Student: The target is dihydrofolate reductase from an unclassified Halonotius, possibly just one domain of it, and the binder is a 63-residue minibinder.

Target sequence: MVGNNTENAADGPERGEDSATDDSGNDDPPIALIAAVAANGVIGRDGKMPWHIPEDLKRFKSQTMGNPVIMGRRTYESIAARIDGPLPDRHNIVLSRQSPDLHAGVVVVDSIDAAVAEAEAVCELDNNADRIFVIGGATVYEAFLDRADELVLTELDDAYDGDTVFPEYDDSEWVEATRDDRDEFAFVTYRRR

Starting binder: MKYFYDDPELDKKLRKELKKRVRNMKANGDDFEEAEYYAYMAYGDYFDNVYDEFEEYYKKISR

The predicted pose of the binder on its target:
């Protein structure tokens, strides 16, 4: 099964920001889960997104560019089968227990701790990398939720039929940091309290 | 962005690779919206520059 294409770009020209100064006390780069989520929580159906929002995909690239991106093996294989390699201009980290031999430049790790350590090392060595993105699929989102500092979501107004959902998160643990309302969806960033 | 629109060598390279990627997408059974999804995920705004060529080539490939 393909991991869900849960990539969402935040095109937020900005962050309404300011009370958000709370993340400056941490030397570690923030971990952000980035996803498009239907009103009913669906992120995928049969390994695909059931919606088509090019603006969101452009935002996905603009948000993740230059940064480490952590994904499951099925998500990686779906991408690589189409574009003949890893996502360009991102540091691709693939979570897999089997240590597959993937395209040049892709780092395979076998644990969440190893994925985070690799992503942090990228951010230490590359001044352009200041955030760690988790891009799916559903089991990978669920695995990283407890570690996440940010949820970078595209929240669709409509519900969709689907077999894969974004993990439930406790609204009391998250505060809305920015919101950019569009027609039929919104780009929303949540930060952990 | 470092791959911006005034880099003719990068543009030429990406246009050359485009045909291979369209073949891959179609071989995987992608309809056009699915093919667009992977193109935008990989290339973002740059894909707008090659959209017509991408679509034209997608239509030419038999299934």
């Amino acid at each position: 099964m393909v991991g869900n294409n849960t990539e969402n770009a935040a095109d937020g020209p900005e962050r309404g920001e300011d009370s958000a100064t709370d993340d400056s006390g941490n030397d570690d780069p923030p971990i952000a889960l980035i996803a498009a989520v239907a009103a009913n929580g669906v992120i995928g159906r049969d390994g695909k997104m059931p919606w088509h929002i090019p603006e969101d995909l452009k935002r996905f690239k603009s948000q993740t560019m230059g940064n480490p991106v952590i994904m499951g093996r099925r998500t990686y294989e779906s991408i690589a089968a189409r574009i003949d390699g890893p996502l360009p201009d991102r540091h691709n980290i693939v979570l897999s227990r089997q240590s597959p031999d993937l395209h040049a430049g892709v780092v395979v790790v076998d644990s969440i701790d190893a994925a985070v350590a690799e992503a942090e090392a990228v951010c230490e060595l590359d001044n352009n990398a200041d955030r760690i993105f988790v891009i799916g699929g559903a089991t990978v989102y669920e695995a990283f939720l407890d570690r996440a500092d940010e949820l970078v979501l595209t929240e669709l107004d409509d519900a969709y039929d689907g077999d894969t959902v974004f993990p439930e998160y406790d609204d009391s643990e998250w505060v809305e940091a920015t919101r950019d309302d569009r027609d039929e969806f919104a780009f929303v960033t949540y930060r952990r309290r | 962005m470092k791959y911006f629109y005034d880099d003719p060598e990068l543009d030429k390279k990406l246009r050359k690779e485009l045909k291979k990627r369209v073949r891959n997408m179609k071989a995987n059974g992608d309809d056009f919206e699915e093919a667009e999804y992977y193109a935008y995920m990989a290339y973002g705004d740059y894909f707008d520059n090659v959209y017509d060529e991408f679509e034209e080539y997608y239509k030419k490939i038999s299934r």

What is the site like?

Tutor: The target offers nonpolar M49, L57, F60, I79, I83 and P88, alongside polar H52 and charged K48, K58, R82 and D84. The binder meets them mainly with its first two helices. All structures and outcomes here are predictions, untested by experiment.

Student: What happens with binder mutations E to T at position 36, M to W at 41 and D to P at 48?

Tutor: The variant ranks lower than the start, with no reliable placement. Originally, binder E36 hydrogen-bonds to target H52, M41 rests against target F60 and I79, and D48 pairs with target K58. Tryptophan may crowd the site, or proline disturb the third helix.

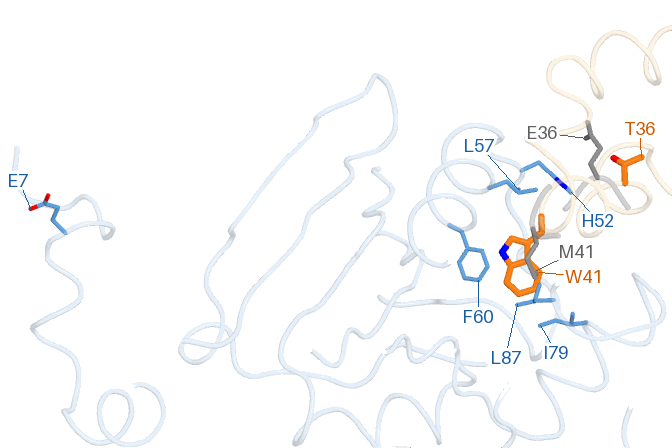
M to W at 41 and E to T at 36 near target H52, F60 and I79, with old side chains gray, new ones orange and target residues blue. The close-ups each come from a single predicted structure, whose polar contacts are dashed; the text follows the consensus of the predictions, so the two can differ.

Student: And Y to F at position 38 with D to E at 45?

Tutor: The ranking is essentially unchanged, so the start stays. Either ring lies against target S78, I79 and R82, suggesting the hydroxyl is dispensable. Either acid at 45 only grazes target K58.

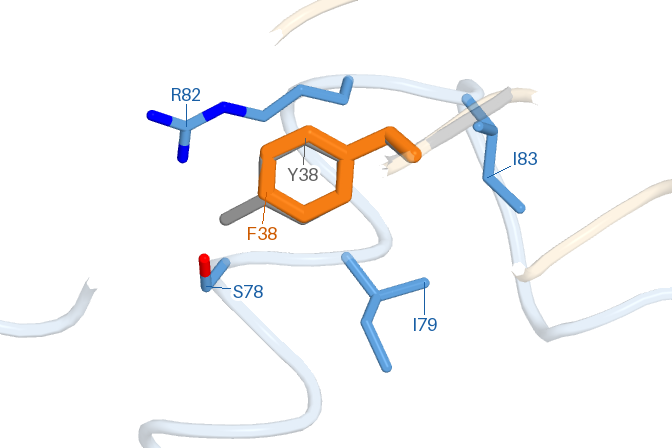
Y to F at 38 beside target S78, I79 and R82.

Student: What about Y to E at position 3 and R to L at 21?

Tutor: This ranks far higher and becomes the current lead. In the first helix, leucine gives up arginine's hydrogen bond to the backbone of target I83 but still nestles against that residue, plausibly a better nonpolar match. Binder L10 also reaches target P88. Position 3 makes no lasting contact either way, though its contribution cannot be separated.

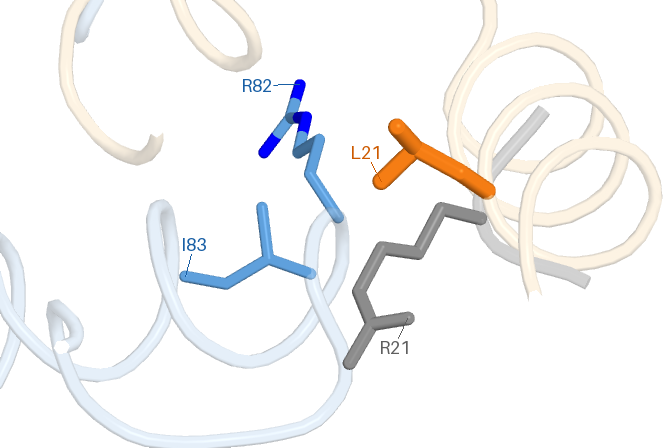
R to L at 21 beside target R82 and I83.

Student: How about K to I at position 2 and N to L at 24?

Tutor: It ranks lower than the current lead. Position 2 loses target M65. Leucine at 24 touches target D84 but cannot make asparagine's hydrogen bond to the backbone of target R82, and binder N28 loses its bond to target A81's backbone.

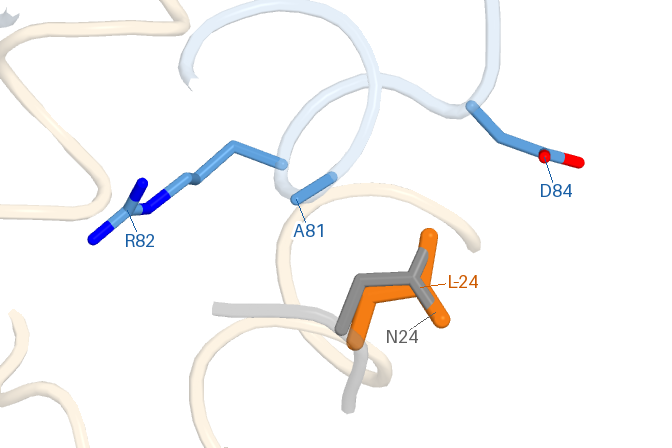
N to L at 24 near target A81, R82 and D84.

Student: Take E to D at position 33, E to K at 34 and M to F at 41.

Tutor: That ranks far lower. Positions 33 and 41 keep their contacts, but 34 trades a salt bridge with target K48 for a positive charge near target R82. Repulsion is a likely contributor.

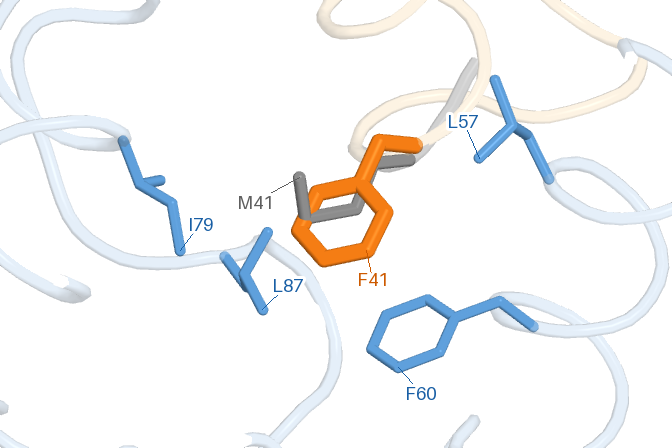
M to F at 41 among target L57, F60, I79 and L87.

Student: What of Y to F at position 37 and Y to W at 40?

Tutor: The pair ranks lower. Position 37 still meets target M49 and L57, and 40 still meets target P54, L57 and K58, so the contacts leave the drop unexplained.

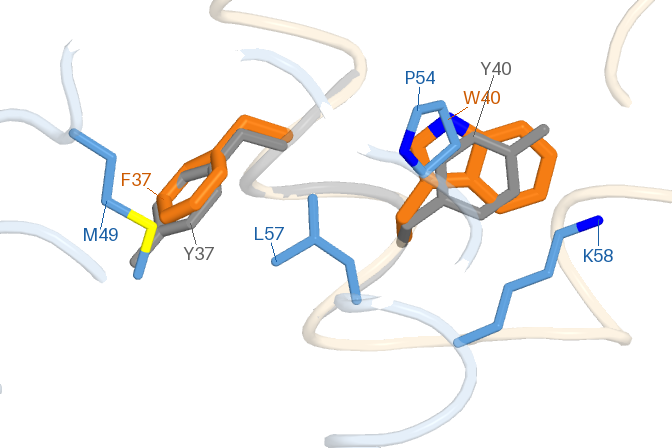
Y to W at 40 and Y to F at 37 near target M49, P54, L57 and K58.

Student: And L to E at position 10, D to I at 11 and D to G at 45?

Tutor: They rank about level with the current lead, which stays. Position 10 loses target P88, 11 remains out of contact, and 45 still only brushes target K58. These positions appear peripheral.

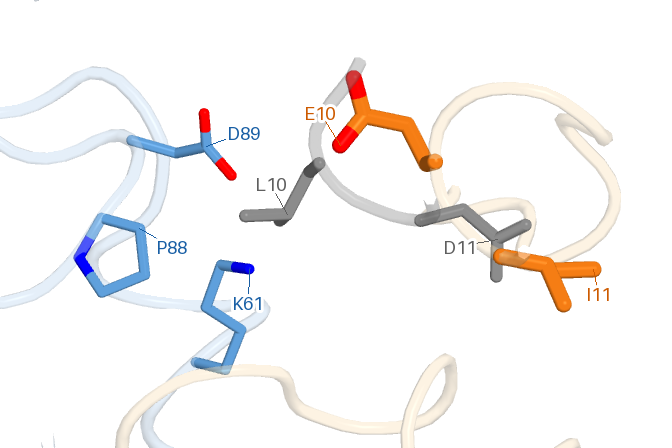
L to E at 10 and D to I at 11, with target K61, P88 and D89.

Student: How do E to Q at position 36, Y to R at 37 and D to G at 45 fare?

Tutor: The variant ranks higher, and all three carry forward. Arginine keeps tyrosine's contacts with target M49 and L57 while adding hydrogen bonds to target H52 and the backbone of target W51. Its long stem and polar tip may suit this mixed surface. Glutamine at 36 touches target H52 without glutamate's hydrogen bond, and 45 remains marginal.

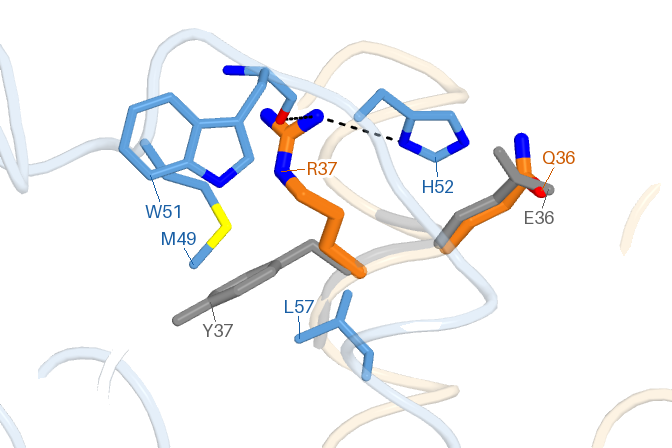
Y to R at 37 and E to Q at 36 near target M49, W51, H52 and L57.

Student: What about N to K at position 24 with E to K at 33?

Tutor: It ranks lower. Lysine at 24 gains a salt bridge with target D84 but abandons the backbone bond to target R82. Position 33 stays against target H52, while binder E34 loses its bridge to target K48. The new pairing apparently fails to compensate.

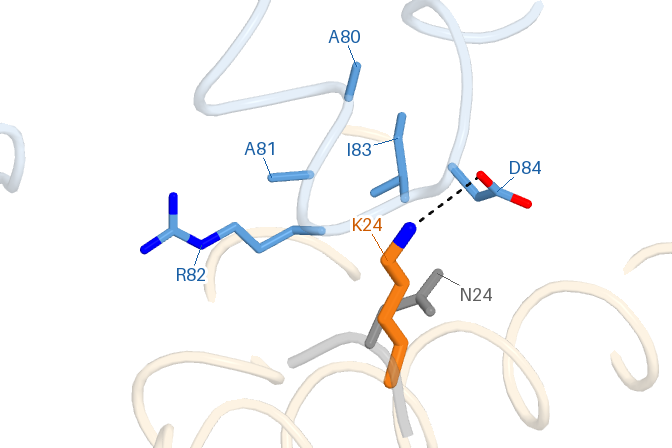
N to K at 24 near target R82, I83 and D84.

Student: And E to A at position 33 with Y to D at 38?

Tutor: This ranks far lower, and its placement is uncertain. The old side chains touch target H52 and target S78, I79 and R82, respectively. Replacing a broad ring with a short acid probably leaves that patch poorly covered.

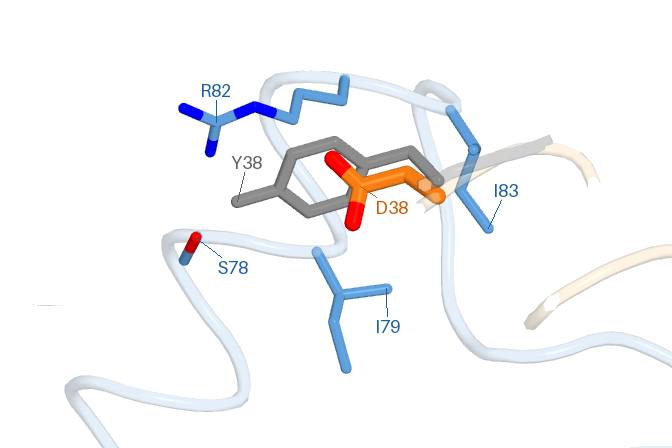
Y to D at 38 beside target S78, I79 and R82.

Student: Consider N to L at position 24, Q to N at 36 and D to E at 48.

Tutor: Together they rank far lower. Leucine again forfeits the bond to target R82, and the shorter asparagine scarcely reaches target H52. Position 48 keeps its bridge to target K58, but binder R37 loses its bond to target H52, and binder E34 its bridge to target K48.

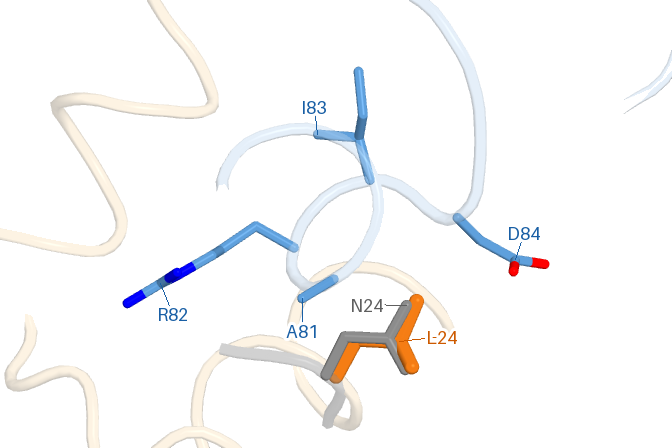
N to L at 24 near target A81, R82 and D84.

Student: What about L to E at position 10 with E to K at 33?

Tutor: The variant ranks lower. Position 10 is already out of contact and 33 still touches target H52, but the binder shifts. Its E3 pairs with target K61 while its N24 and N28 leave target R82, which may be the cost.

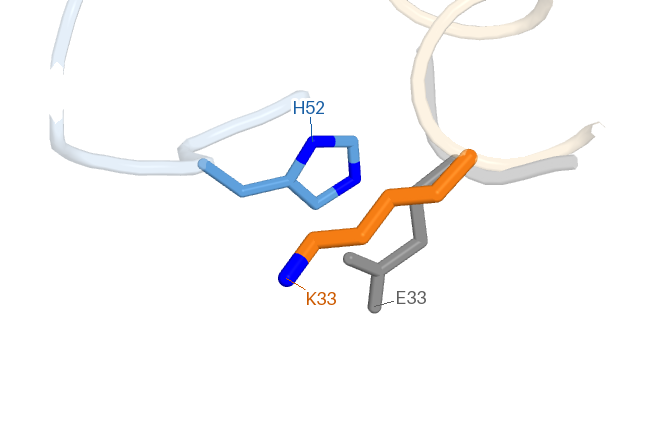
E to K at 33 beside target H52, with the old binder overlaid on the new pose.

Student: And K to P at position 19 with A to M at 39?

Tutor: This ranks higher and takes over as the current lead. Neither position makes lasting target contact, before or after. Binder F4 gains contact with target M65, so the effect may be indirect, through the binder's shape.

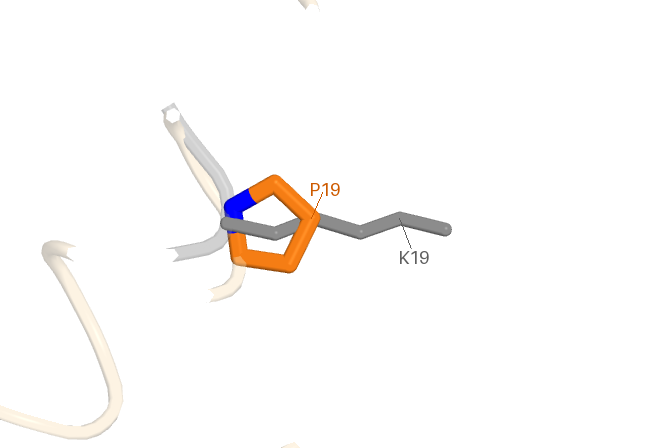
K to P at 19, with no target residue close enough to draw.

Student: How about E to K at position 33 with R to Q at 63?

Tutor: The ranking hardly moves, and the current lead stays. Position 33 still touches target H52, and 63 stays clear of the target. Binder R37 loses its bonds to target W51 and H52, which cautions against crediting those bonds alone for the earlier gain.

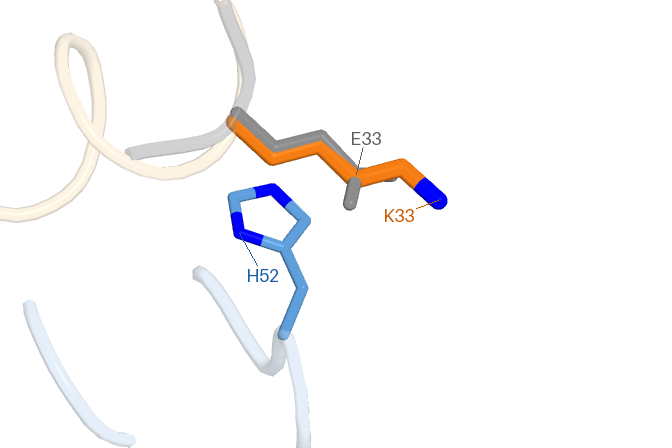
E to K at 33 beside target H52.

Student: What of E to D at position 33, E to H at 34 and A to I at 42?

Tutor: They rank far lower. Aspartate hardly reaches target H52, and histidine touches target K48 without the salt bridge. Isoleucine keeps alanine's contacts with target I83, P88 and R90, but neighboring binder Y43 loses target P88, perhaps through crowding.

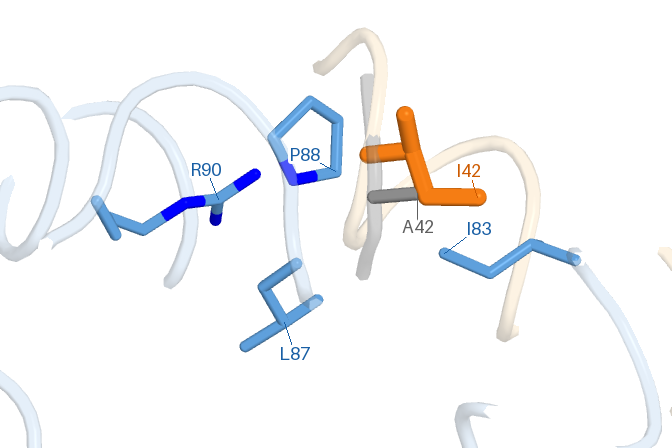
A to I at 42 among target I83, L87, P88 and R90.

Student: And E to R at position 3 with A to E at 42?

Tutor: That ranks far lower. Position 3 remains out of contact. Position 42 swaps its backbone hydrogen bond with target R90 for one with target K61, and puts a charge against nonpolar target I83 and P88, probably a poor fit.

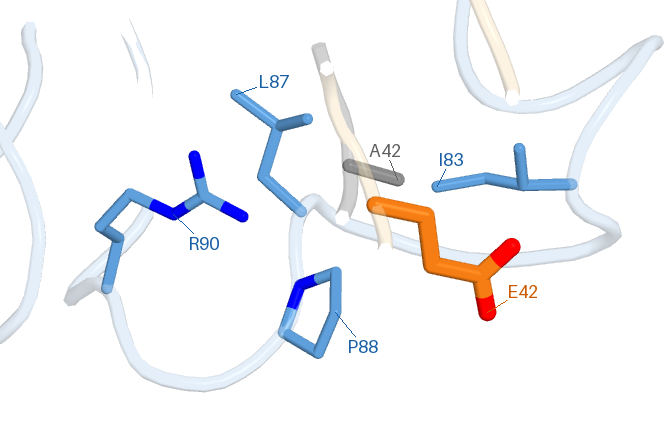
A to E at 42 among target I83, L87, P88 and R90.

Student: Which design is best overall?

Tutor: The one carrying E3, P19, L21, Q36, R37, M39 and G45. It ranks far higher than the start, with a confidently predicted interface.

Final binder: MKEFYDDPELDKKLRKELPKLVRNMKANGDDFEEAQRYMYMAYGGYFDNVYDEFEEYYKKISR

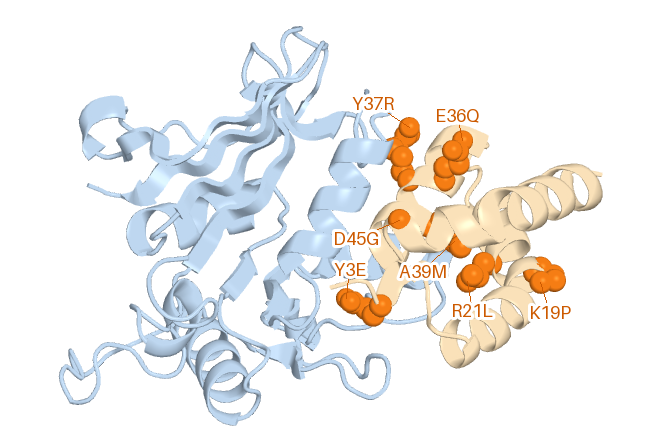
The final complex, with the target pale blue, the binder pale orange and side chains that differ from the start as orange spheres.

Student: So what does this target want from a binder?

Tutor: Mutations come in groups, so each preference is an inference. The predictions favor a second helix with arginine at 37 beside target M49 and H52, an aromatic ring at 38 against target I79 and R82, and tyrosine at 40 along target P54 and L57. They also favor methionine at 41 against target F60 and a small alanine at 42 by target P88.

Around that core, they favor leucine at 21 against target I83, asparagine at 24 bonding to target R82's backbone, and acids at 34 and 48 facing target K48 and K58. They disfavor bulky rings at 41, larger or charged side chains at 42, a short acid at 38, and giving up either the hydrogen bond at 24 or the negative charge at 34.